# A minibinder against a YdhG-like protein from Hyphomonadaceae

The binder covered a patch of strands and loops on a YdhG-like domain-containing protein from Hyphomonadaceae, with a helix at one edge. Lysines and arginines made this surface largely basic, and the loops added a tryptophan, a histidine, a cysteine and several small polar side chains. All structures and effects described here came from computation, and none was measured experimentally.

Target sequence: MSKAALAAPTVEAAFDAFPPPARAYLLQLRGLILTTAQETQGVGPLTETLKWGEPAYLTAATKSGTTIRLGWKPAAPNTAQLLVHCSTTLVNDWRERYADKLAFSGTRAIDLDITAPLPRAELAHCIAMALTYHARKPAK

Starting binder sequence: MDAVIERLAQNPADAKQHRDAVKDALENGYTYEEMRAALERFYEKHKGEPRMEEWKDFLFDMDEMAADFEYDAENQ

Here is the predicted structure of the unmutated complex.
Amino acid sequence: MSKAALAAPTVEAAFDAFPPPARAYLLQLRGLILTTAQETQGVGPLTETLKWGEPAYLTAATKSGTTIRLGWKPAAPNTAQLLVHCSTTLVNDWRERYADKLAFSGTRAIDLDITAPLPRAELAHCIAMALTYHARKPAK
Amino acid sequence: MDAVIERLAQNPADAKQHRDAVKDALENGYTYEEMRAALERFYEKHKGEPRMEEWKDFLFDMDEMAADFEYDAENQ
Repeated sequence: MSKAALAAPTVEAAFDAFPPPARAYLLQLRGLILTTAQETQGVGPLTETLKWGEPAYLTAATKSGTTIRLGWKPAAPNTAQLLVHCSTTLVNDWRERYADKLAFSGTRAIDLDITAPLPRAELAHCIAMALTYHARKPAK
Repeated sequence: MDAVIERLAQNPADAKQHRDAVKDALENGYTYEEMRAALERFYEKHKGEPRMEEWKDFLFDMDEMAADFEYDAENQ
């Protein structure tokens, strides 16, 4: 398991508040988001912050993409979520490509089973699509 | 606005209903900031209720739709 750079104290506290199995999984997902940003042209440095108490990753420097949020809900203790806002086209685009490999909720979320290995290749592609969401739009 | 918020609170997972409510509010002269403030007041009043876990998704949607709208306006 690779170690990511230390999160700010408030973000670190948010990860610490997840139950340990969810925390471990979500930290792996955090690492993949950071690595994917580094490996994707035009994304630049991400801003890591909290949105409503949940970790979020913004392309604030370049504005190349839309915000990724990480979530976990007590009602579904074995499910972690990678979320984007409901009006993007991302979840529909992801579903077209990965319906047989990833599970989705509505137009907001990839649902991830924390008891299974993180599907790195599929998620890296989905993350890259989110982080370039605006850069990939046609100019008006 | 209060009636719209109460209706959204009955089905907080319904992203389409949220998108339609935002569109209607904008057409009636409300801003994103006003709509967000109403959602946030409802959240604070009902904080701790199980349905408020889903309400965070609406608040996130509002923040990010406003940011995307500003991006699109600047790059048109």

In the starting model, the binder's fourth helix supplied most of the interface. Its Asp57, Asp61, Glu64 and Asp72 paired with basic target residues, while Phe60 lay against the target's Lys51, Thr67, Arg69, Val84 and His85. The second helix reached the target loop around Cys86, and the third met target Trp52. Each variant was compared with its parent, the best design up to that point, and mutated positions always belong to the binder.

## 1. Ala15 and Tyr71

Histidine in place of Ala15, together with glutamate in place of Tyr71, was predicted to weaken binding. Ala15 had rested against target Cys86, and Tyr71 against target Lys63 and His134. The variant could not be placed reliably on the target. Crowding at position 15 and loss of the ring at 71 were both plausible causes, but could not be separated.

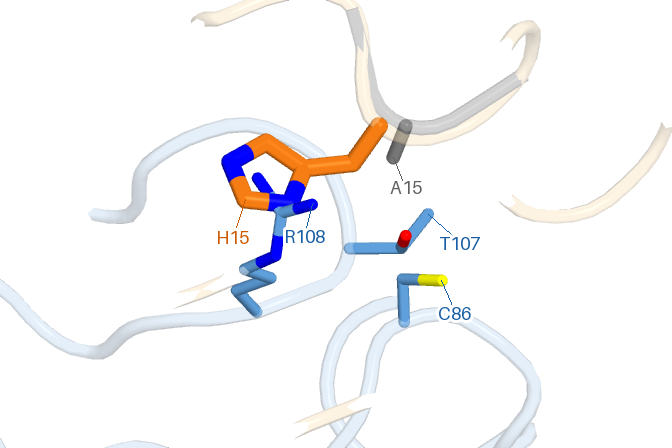
Histidine in place of Ala15, laid onto the parent's pose, with the old side chain gray, the new one orange and target Cys86, Thr107 and Arg108 blue. Only one of the repeated predictions is pictured each time, with dashes for its possible hydrogen bonds; the text follows the consensus of the predictions, so the two can differ.

## 2. Asp57 to glutamate

Glutamate in place of Asp57 weakened predicted binding. The aspartate had formed salt bridges with target Arg69 and Lys73 and leaned against Arg108, whereas the variant had no dependable binding mode. Since glutamate keeps the charge and adds a methylene, side-chain length probably mattered here.

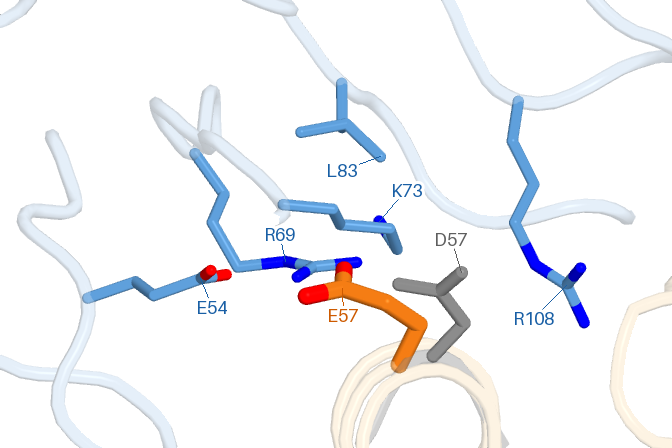
Glutamate in place of Asp57, laid onto the parent's pose near target Glu54, Arg69, Lys73 and Arg108.

## 3. Asp57 to phenylalanine

With phenylalanine in place of Asp57, binding was again predicted to weaken. A ring cannot replace the salt bridges to target Arg69 and Lys73, and the binder's placement became uncertain. Taken with the glutamate result, this suggested a preference for a short acid.

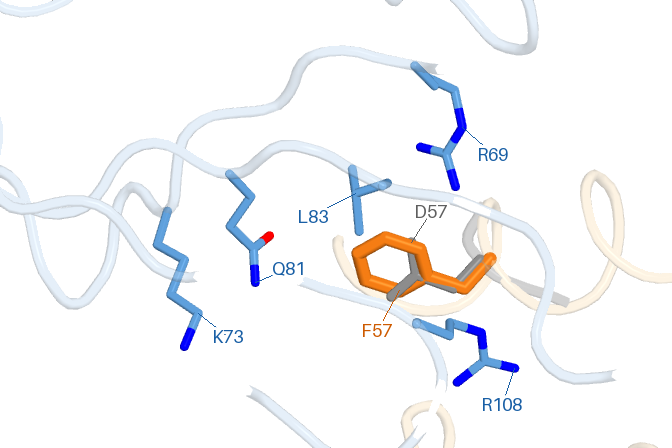
Phenylalanine in place of Asp57, with target Arg69, Lys73, Leu83 and Arg108.

## 4. His18 to leucine

Leucine in place of His18 was predicted to strengthen binding greatly, and this variant became the parent. On the second helix, histidine had only grazed target Cys86 and Arg108, and leucine merely brushed Cys86. Elsewhere, binder Leu39 and Phe60 gained contact with target Trp52, and binder Lys56 with target Glu54. Binder Arg19 lost its packing against target Cys86 and Ser87 and its hydrogen bond to the Cys86 backbone.

The local contacts did not explain so large a gain. Leucine favors helices and may have settled the binder's own fold, adjusting how it met the target.

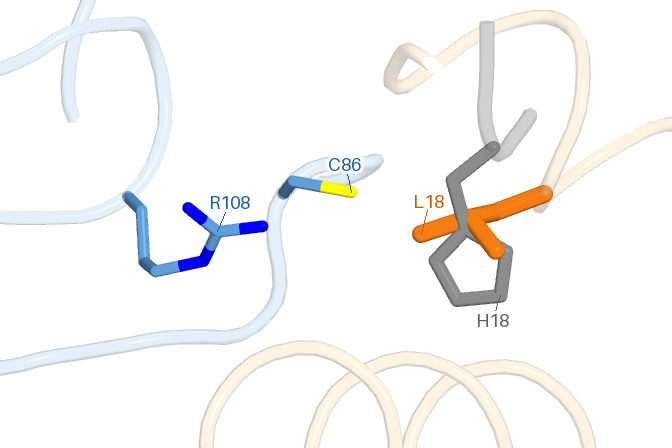
Leucine in place of His18, beside target Cys86 and Arg108.

## 5. Lys56 to histidine

Histidine in place of Lys56 left predicted binding about the same and was not kept. Lysine had lain against target Trp52 and Glu54; histidine kept only the Glu54 contact and added a hydrogen bond to it. Target Trp52 also gained a hydrogen bond from binder Asp63 and lost touch with binder Phe60. These exchanges apparently balanced out.

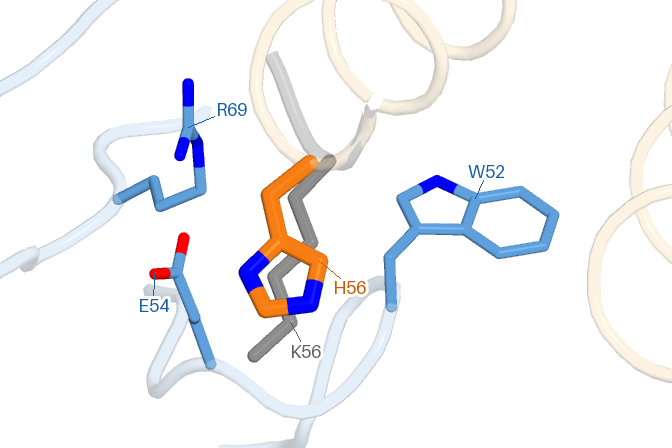
Histidine in place of Lys56, with target Trp52, Glu54 and Arg69.

## 6. Glu64 to arginine

Arginine in place of Glu64 was predicted to weaken binding severely. From the middle of the fourth helix, glutamate had made a salt bridge to target Lys51, hydrogen-bonded to Thr67 and touched His85. No convincing complex emerged with arginine, probably because a bulky positive group now faced the lysine.

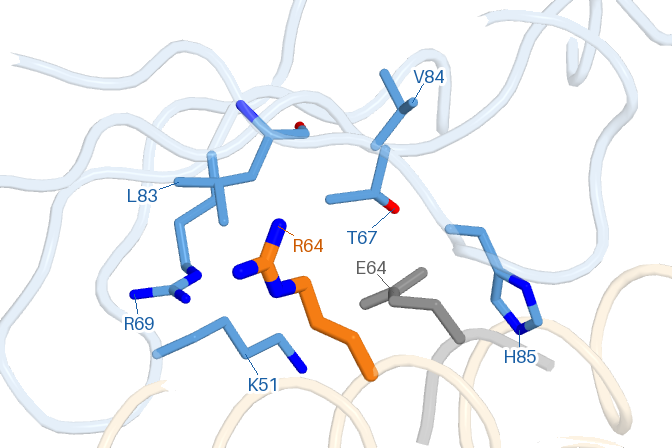
Arginine in place of Glu64, with target Lys51, Thr67 and His85.

## 7. Phe60 to tryptophan

Tryptophan in place of Phe60 made modelled binding weaker. Phenylalanine had contacted target Trp52, Thr67, Arg69, Val84 and His85. The indole picked up Lys51 and Ala56 but gave up Val84 and His85, suggesting that the larger ring could not occupy the same seat. A new salt bridge between binder Asp57 and target Arg108 did not make up the difference.

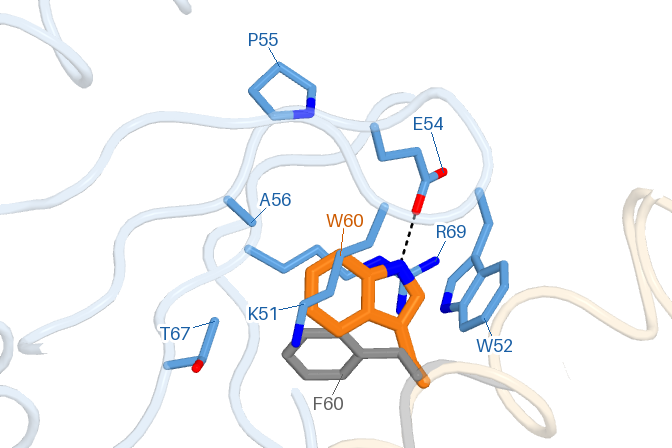
Tryptophan in place of Phe60, among target Lys51, Trp52, Ala56, Thr67 and Arg69.

## 8. Asp61 to serine

Serine in place of Asp61 greatly weakened predicted binding. The aspartate had linked a salt bridge to target Arg108 with a hydrogen bond to the backbone of Cys86. Serine is neutral and shorter, so it probably could not serve both partners, and the variant found no well-defined position on the target.

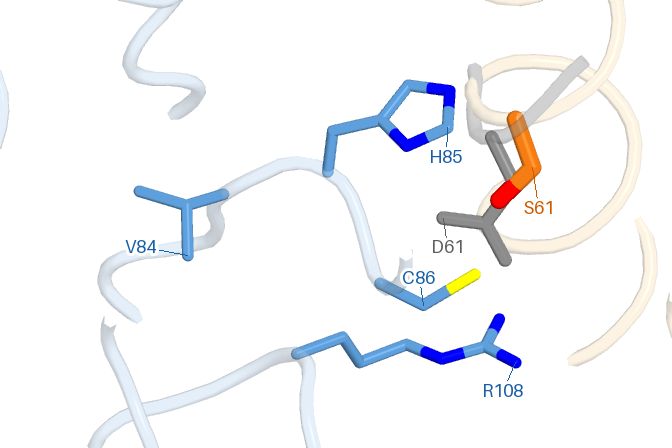
Serine in place of Asp61, near target His85, Cys86 and Arg108.

## 9. Phe60 and Glu64

Combining tyrosine in place of Phe60 with lysine in place of Glu64 was predicted to weaken binding sharply. The parent's ring had sat against target Val84 and His85, and its glutamate had paired with target Lys51. The new complex was too uncertain to interpret. Charge reversal at position 64 was a likely contributor, given the arginine result, though this pair alone could not establish that.

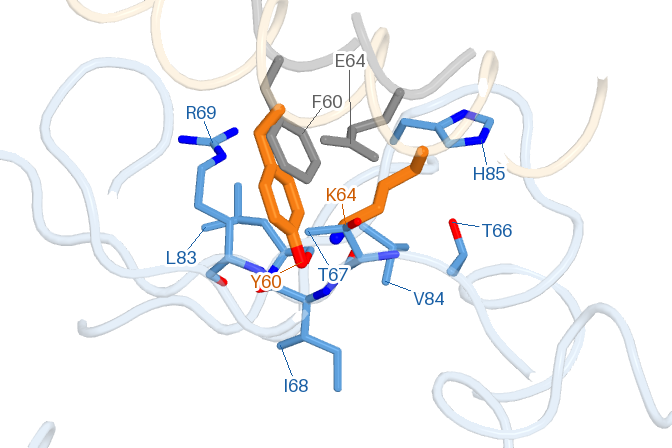
Tyrosine in place of Phe60 and lysine in place of Glu64, laid onto the parent's pose near target Thr67, Arg69, Val84 and His85.

## 10. Phe60 to tyrosine

On its own, tyrosine in place of Phe60 weakened predicted binding, though less than the pair had, implicating Lys64 in that larger loss. Tyrosine retained the parent ring's neighbors, added target Lys51 and hydrogen-bonded to the backbone of target Thr67. Binder Asp63 also gained a hydrogen bond to target Trp52. The contacts therefore did not explain the decline; burying the hydroxyl may have cost more than its bond returned.

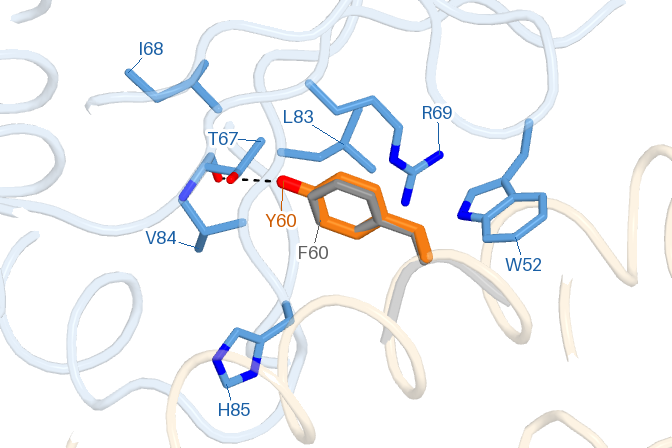
Tyrosine in place of Phe60, with target Trp52, Thr67, Arg69, Val84 and His85.

## 11. Glu53 and Phe60

Lysine in place of Glu53, with aspartate in place of Phe60, gave much weaker predicted binding. Glu53 had been close to the like-charged target Glu54, so lysine could have eased a repulsion. Aspartate, however, removed the ring at the center of the interface, and no reliable arrangement remained. Lost packing was a reasonable explanation, although neither mutation was tested alone.

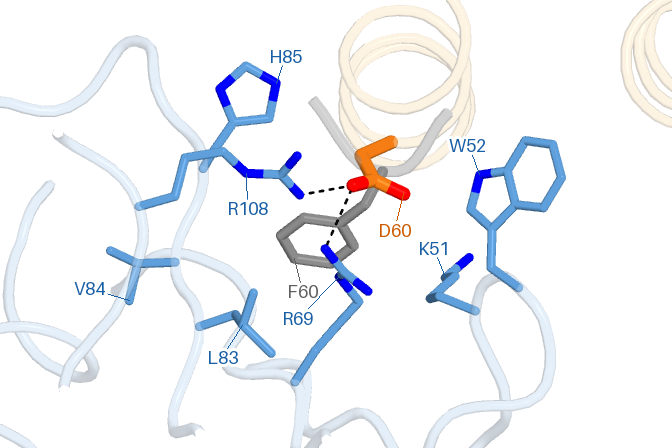
Aspartate in place of Phe60, with target Trp52, Arg69, Val84 and His85.

## 12. Arg36 to tryptophan

Tryptophan in place of Arg36 made no appreciable difference to predicted binding, so the parent stayed. This third-helix arginine had no persistent target partner in the parent, while the indole reached target Trp52. Binder Phe60 traded Trp52 for target Lys51, and binder Asp63 gained a hydrogen bond to Trp52. The extra ring seemed to redistribute contacts without net benefit.

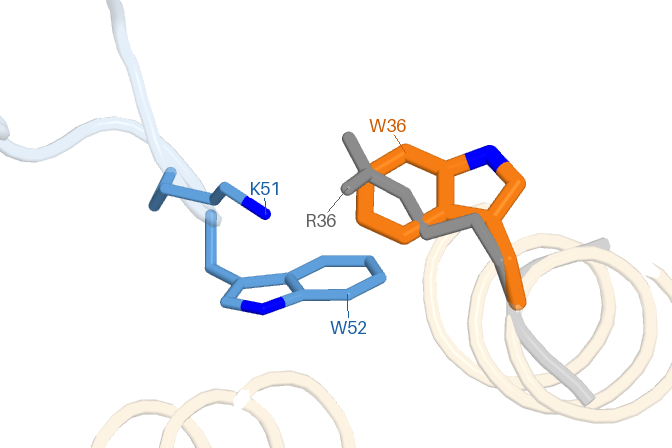
Tryptophan in place of Arg36, beside target Lys51 and Trp52.

## 13. Leu59 to phenylalanine

With phenylalanine in place of Leu59, computed binding was essentially unchanged, and the mutation was dropped. Both residues lay against target Trp52, and phenylalanine added a hydrogen bond to it through its backbone. Binder Asp57 gained a salt bridge to target Arg108, and binder Asp63 engaged Lys51 and Trp52 further, but Phe60 lost its contact with Trp52. Position 59 appeared to accept either hydrophobic side chain.

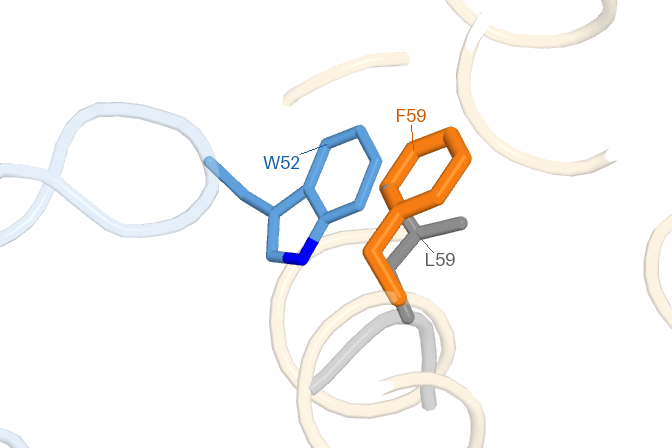
Phenylalanine in place of Leu59, next to target Trp52.

## 14. Phe60 to glutamate

Glutamate in place of Phe60 was predicted to weaken binding greatly. Although target Lys51 and Arg69 were nearby, the variant could not be positioned with any certainty. This spot apparently needed a broad nonpolar face against target Thr67, Val84 and His85 more than another negative charge.

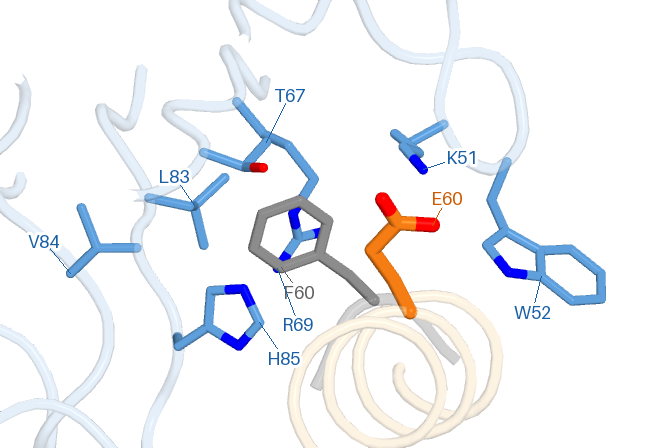
Glutamate in place of Phe60, among target Lys51, Thr67, Arg69, Val84 and His85.

## 15. Asp68 to asparagine

Asparagine in place of Asp68 caused a large loss in predicted binding. Aspartate had hydrogen-bonded to target Thr66, His85 and His134, while asparagine only skimmed His134. Binder Met65 also lost contact with target His85 and Ser87, and Phe60 with target Trp52, though binder Asp61 now touched His85. The amide is nearly the same size as the acid, so the network probably depended on the charge or on both oxygens accepting hydrogen bonds.

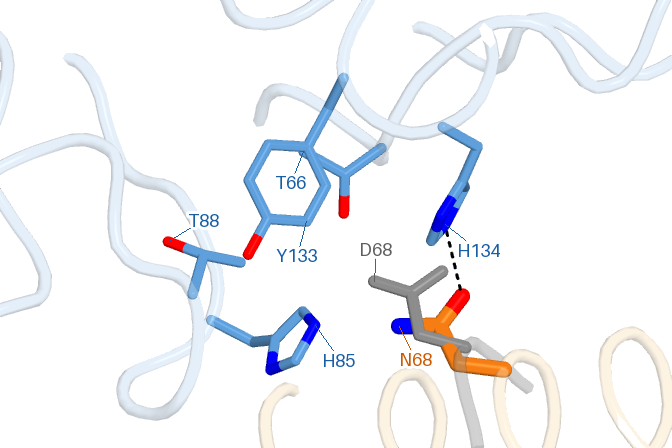
Asparagine in place of Asp68, with target Thr66, His85 and His134.

## 16. Arg19 to tyrosine

Tyrosine in place of Arg19 was computed to weaken binding substantially. The second-helix arginine had hydrogen-bonded to target Ser87, which tyrosine scarcely reached. Farther away, binder Phe60, Asp68 and Tyr71 lost contacts with target Trp52, Thr66 and Lys63, respectively. Arg19 may thus have helped to hold the whole binder in register.

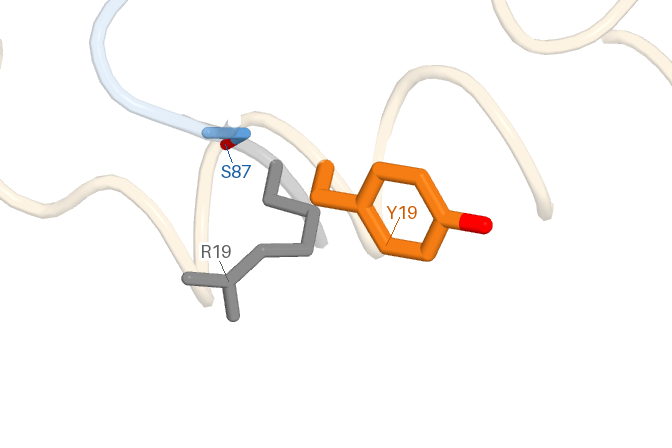
Tyrosine in place of Arg19, near target Ser87.

## 17. Phe60 and Asp68

Leucine in place of Phe60, alongside glutamate in place of Asp68, was predicted to weaken binding severely, and no trustworthy complex resulted. Leucine offers less surface for the site around target Val84, and glutamate could have overshot the hydrogen bonds to target Thr66, His85 and His134. Either mutation, or both, may have been responsible.

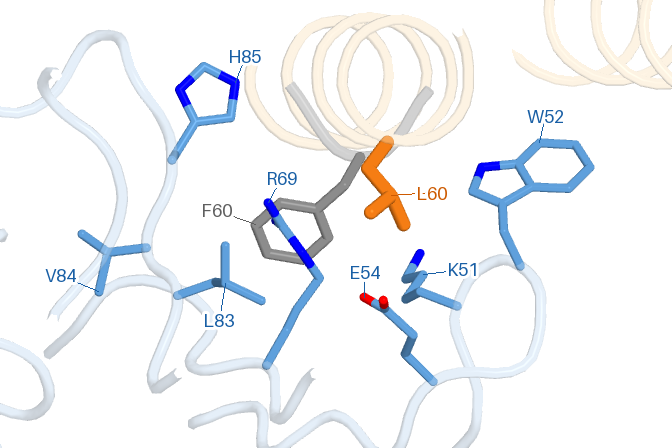
Leucine in place of Phe60, with target Trp52, Arg69, Val84 and His85.

## 18. Asp63 and Asn75

Glutamate in place of Asp63, with histidine in place of Asn75, was predicted to strengthen binding, and both passed into the new parent. Aspartate had formed a salt bridge with target Lys51 and touched Trp52. Glutamate kept these interactions, packed along Lys51 and hydrogen-bonded to Trp52, while binder Phe60 lost its Trp52 contact. Neither residue at position 75 engaged the target consistently. The longer acid's reach was a plausible explanation, but no variant isolated it.

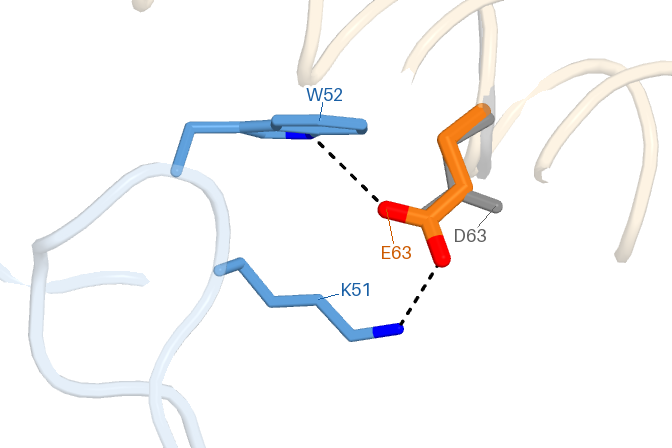
Glutamate in place of Asp63, beside target Lys51 and Trp52.

## 19. Tyr32 and Glu63

Tryptophan in place of Tyr32, with arginine in place of Glu63, greatly weakened predicted binding. Tyr32 had made only glancing contact with target Lys51, whereas Glu63 had held both Lys51 and Trp52. The variant's binding mode was unresolved. Repulsion between arginine and Lys51 would fit the loss, although the larger ring at position 32 could also have contributed.

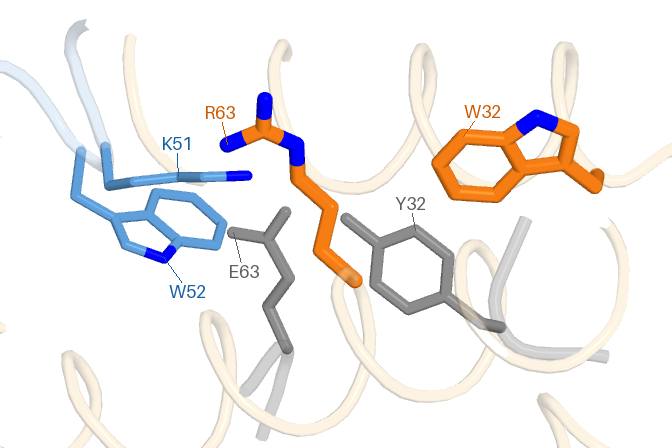
Arginine in place of Glu63 and tryptophan in place of Tyr32, with target Lys51 and Trp52.

## The final design and the target's preferences

The best design was variant 18, carrying leucine in place of His18, glutamate in place of Asp63 and histidine in place of Asn75. Its interface was modelled with confidence, and it was predicted to bind far more strongly than the starting design.

Final binder sequence: MDAVIERLAQNPADAKQLRDAVKDALENGYTYEEMRAALERFYEKHKGEPRMEEWKDFLFDMEEMAADFEYDAEHQ

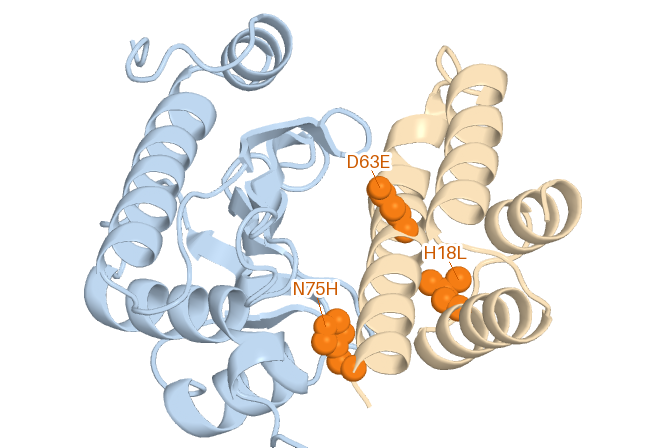
The final complex, with the target pale blue, the binder pale orange and the side chains that differ from the start as orange spheres.

The predictions favored an acidic fourth helix with phenylalanine at position 60, seated against target Thr67, Arg69, Val84 and His85. Around it they preferred aspartate at 57 for target Arg69 and Lys73, at 61 for Arg108 and the Cys86 backbone, and at 68 for Thr66, His85 and His134. Glutamates at 63 and 64 suited target Lys51, although the gain at 63 was seen only alongside His75. On the second helix, they favored leucine at 18 and arginine at 19.

Binder positions 36, 56 and 59, around target Trp52, tolerated the rings tried there without predicted benefit. The predictions argued against positive charge facing target Lys51, a longer acid or a ring at 57, neutral replacements at 61 and 68, and a larger, hydroxylated or acidic substitute for Phe60.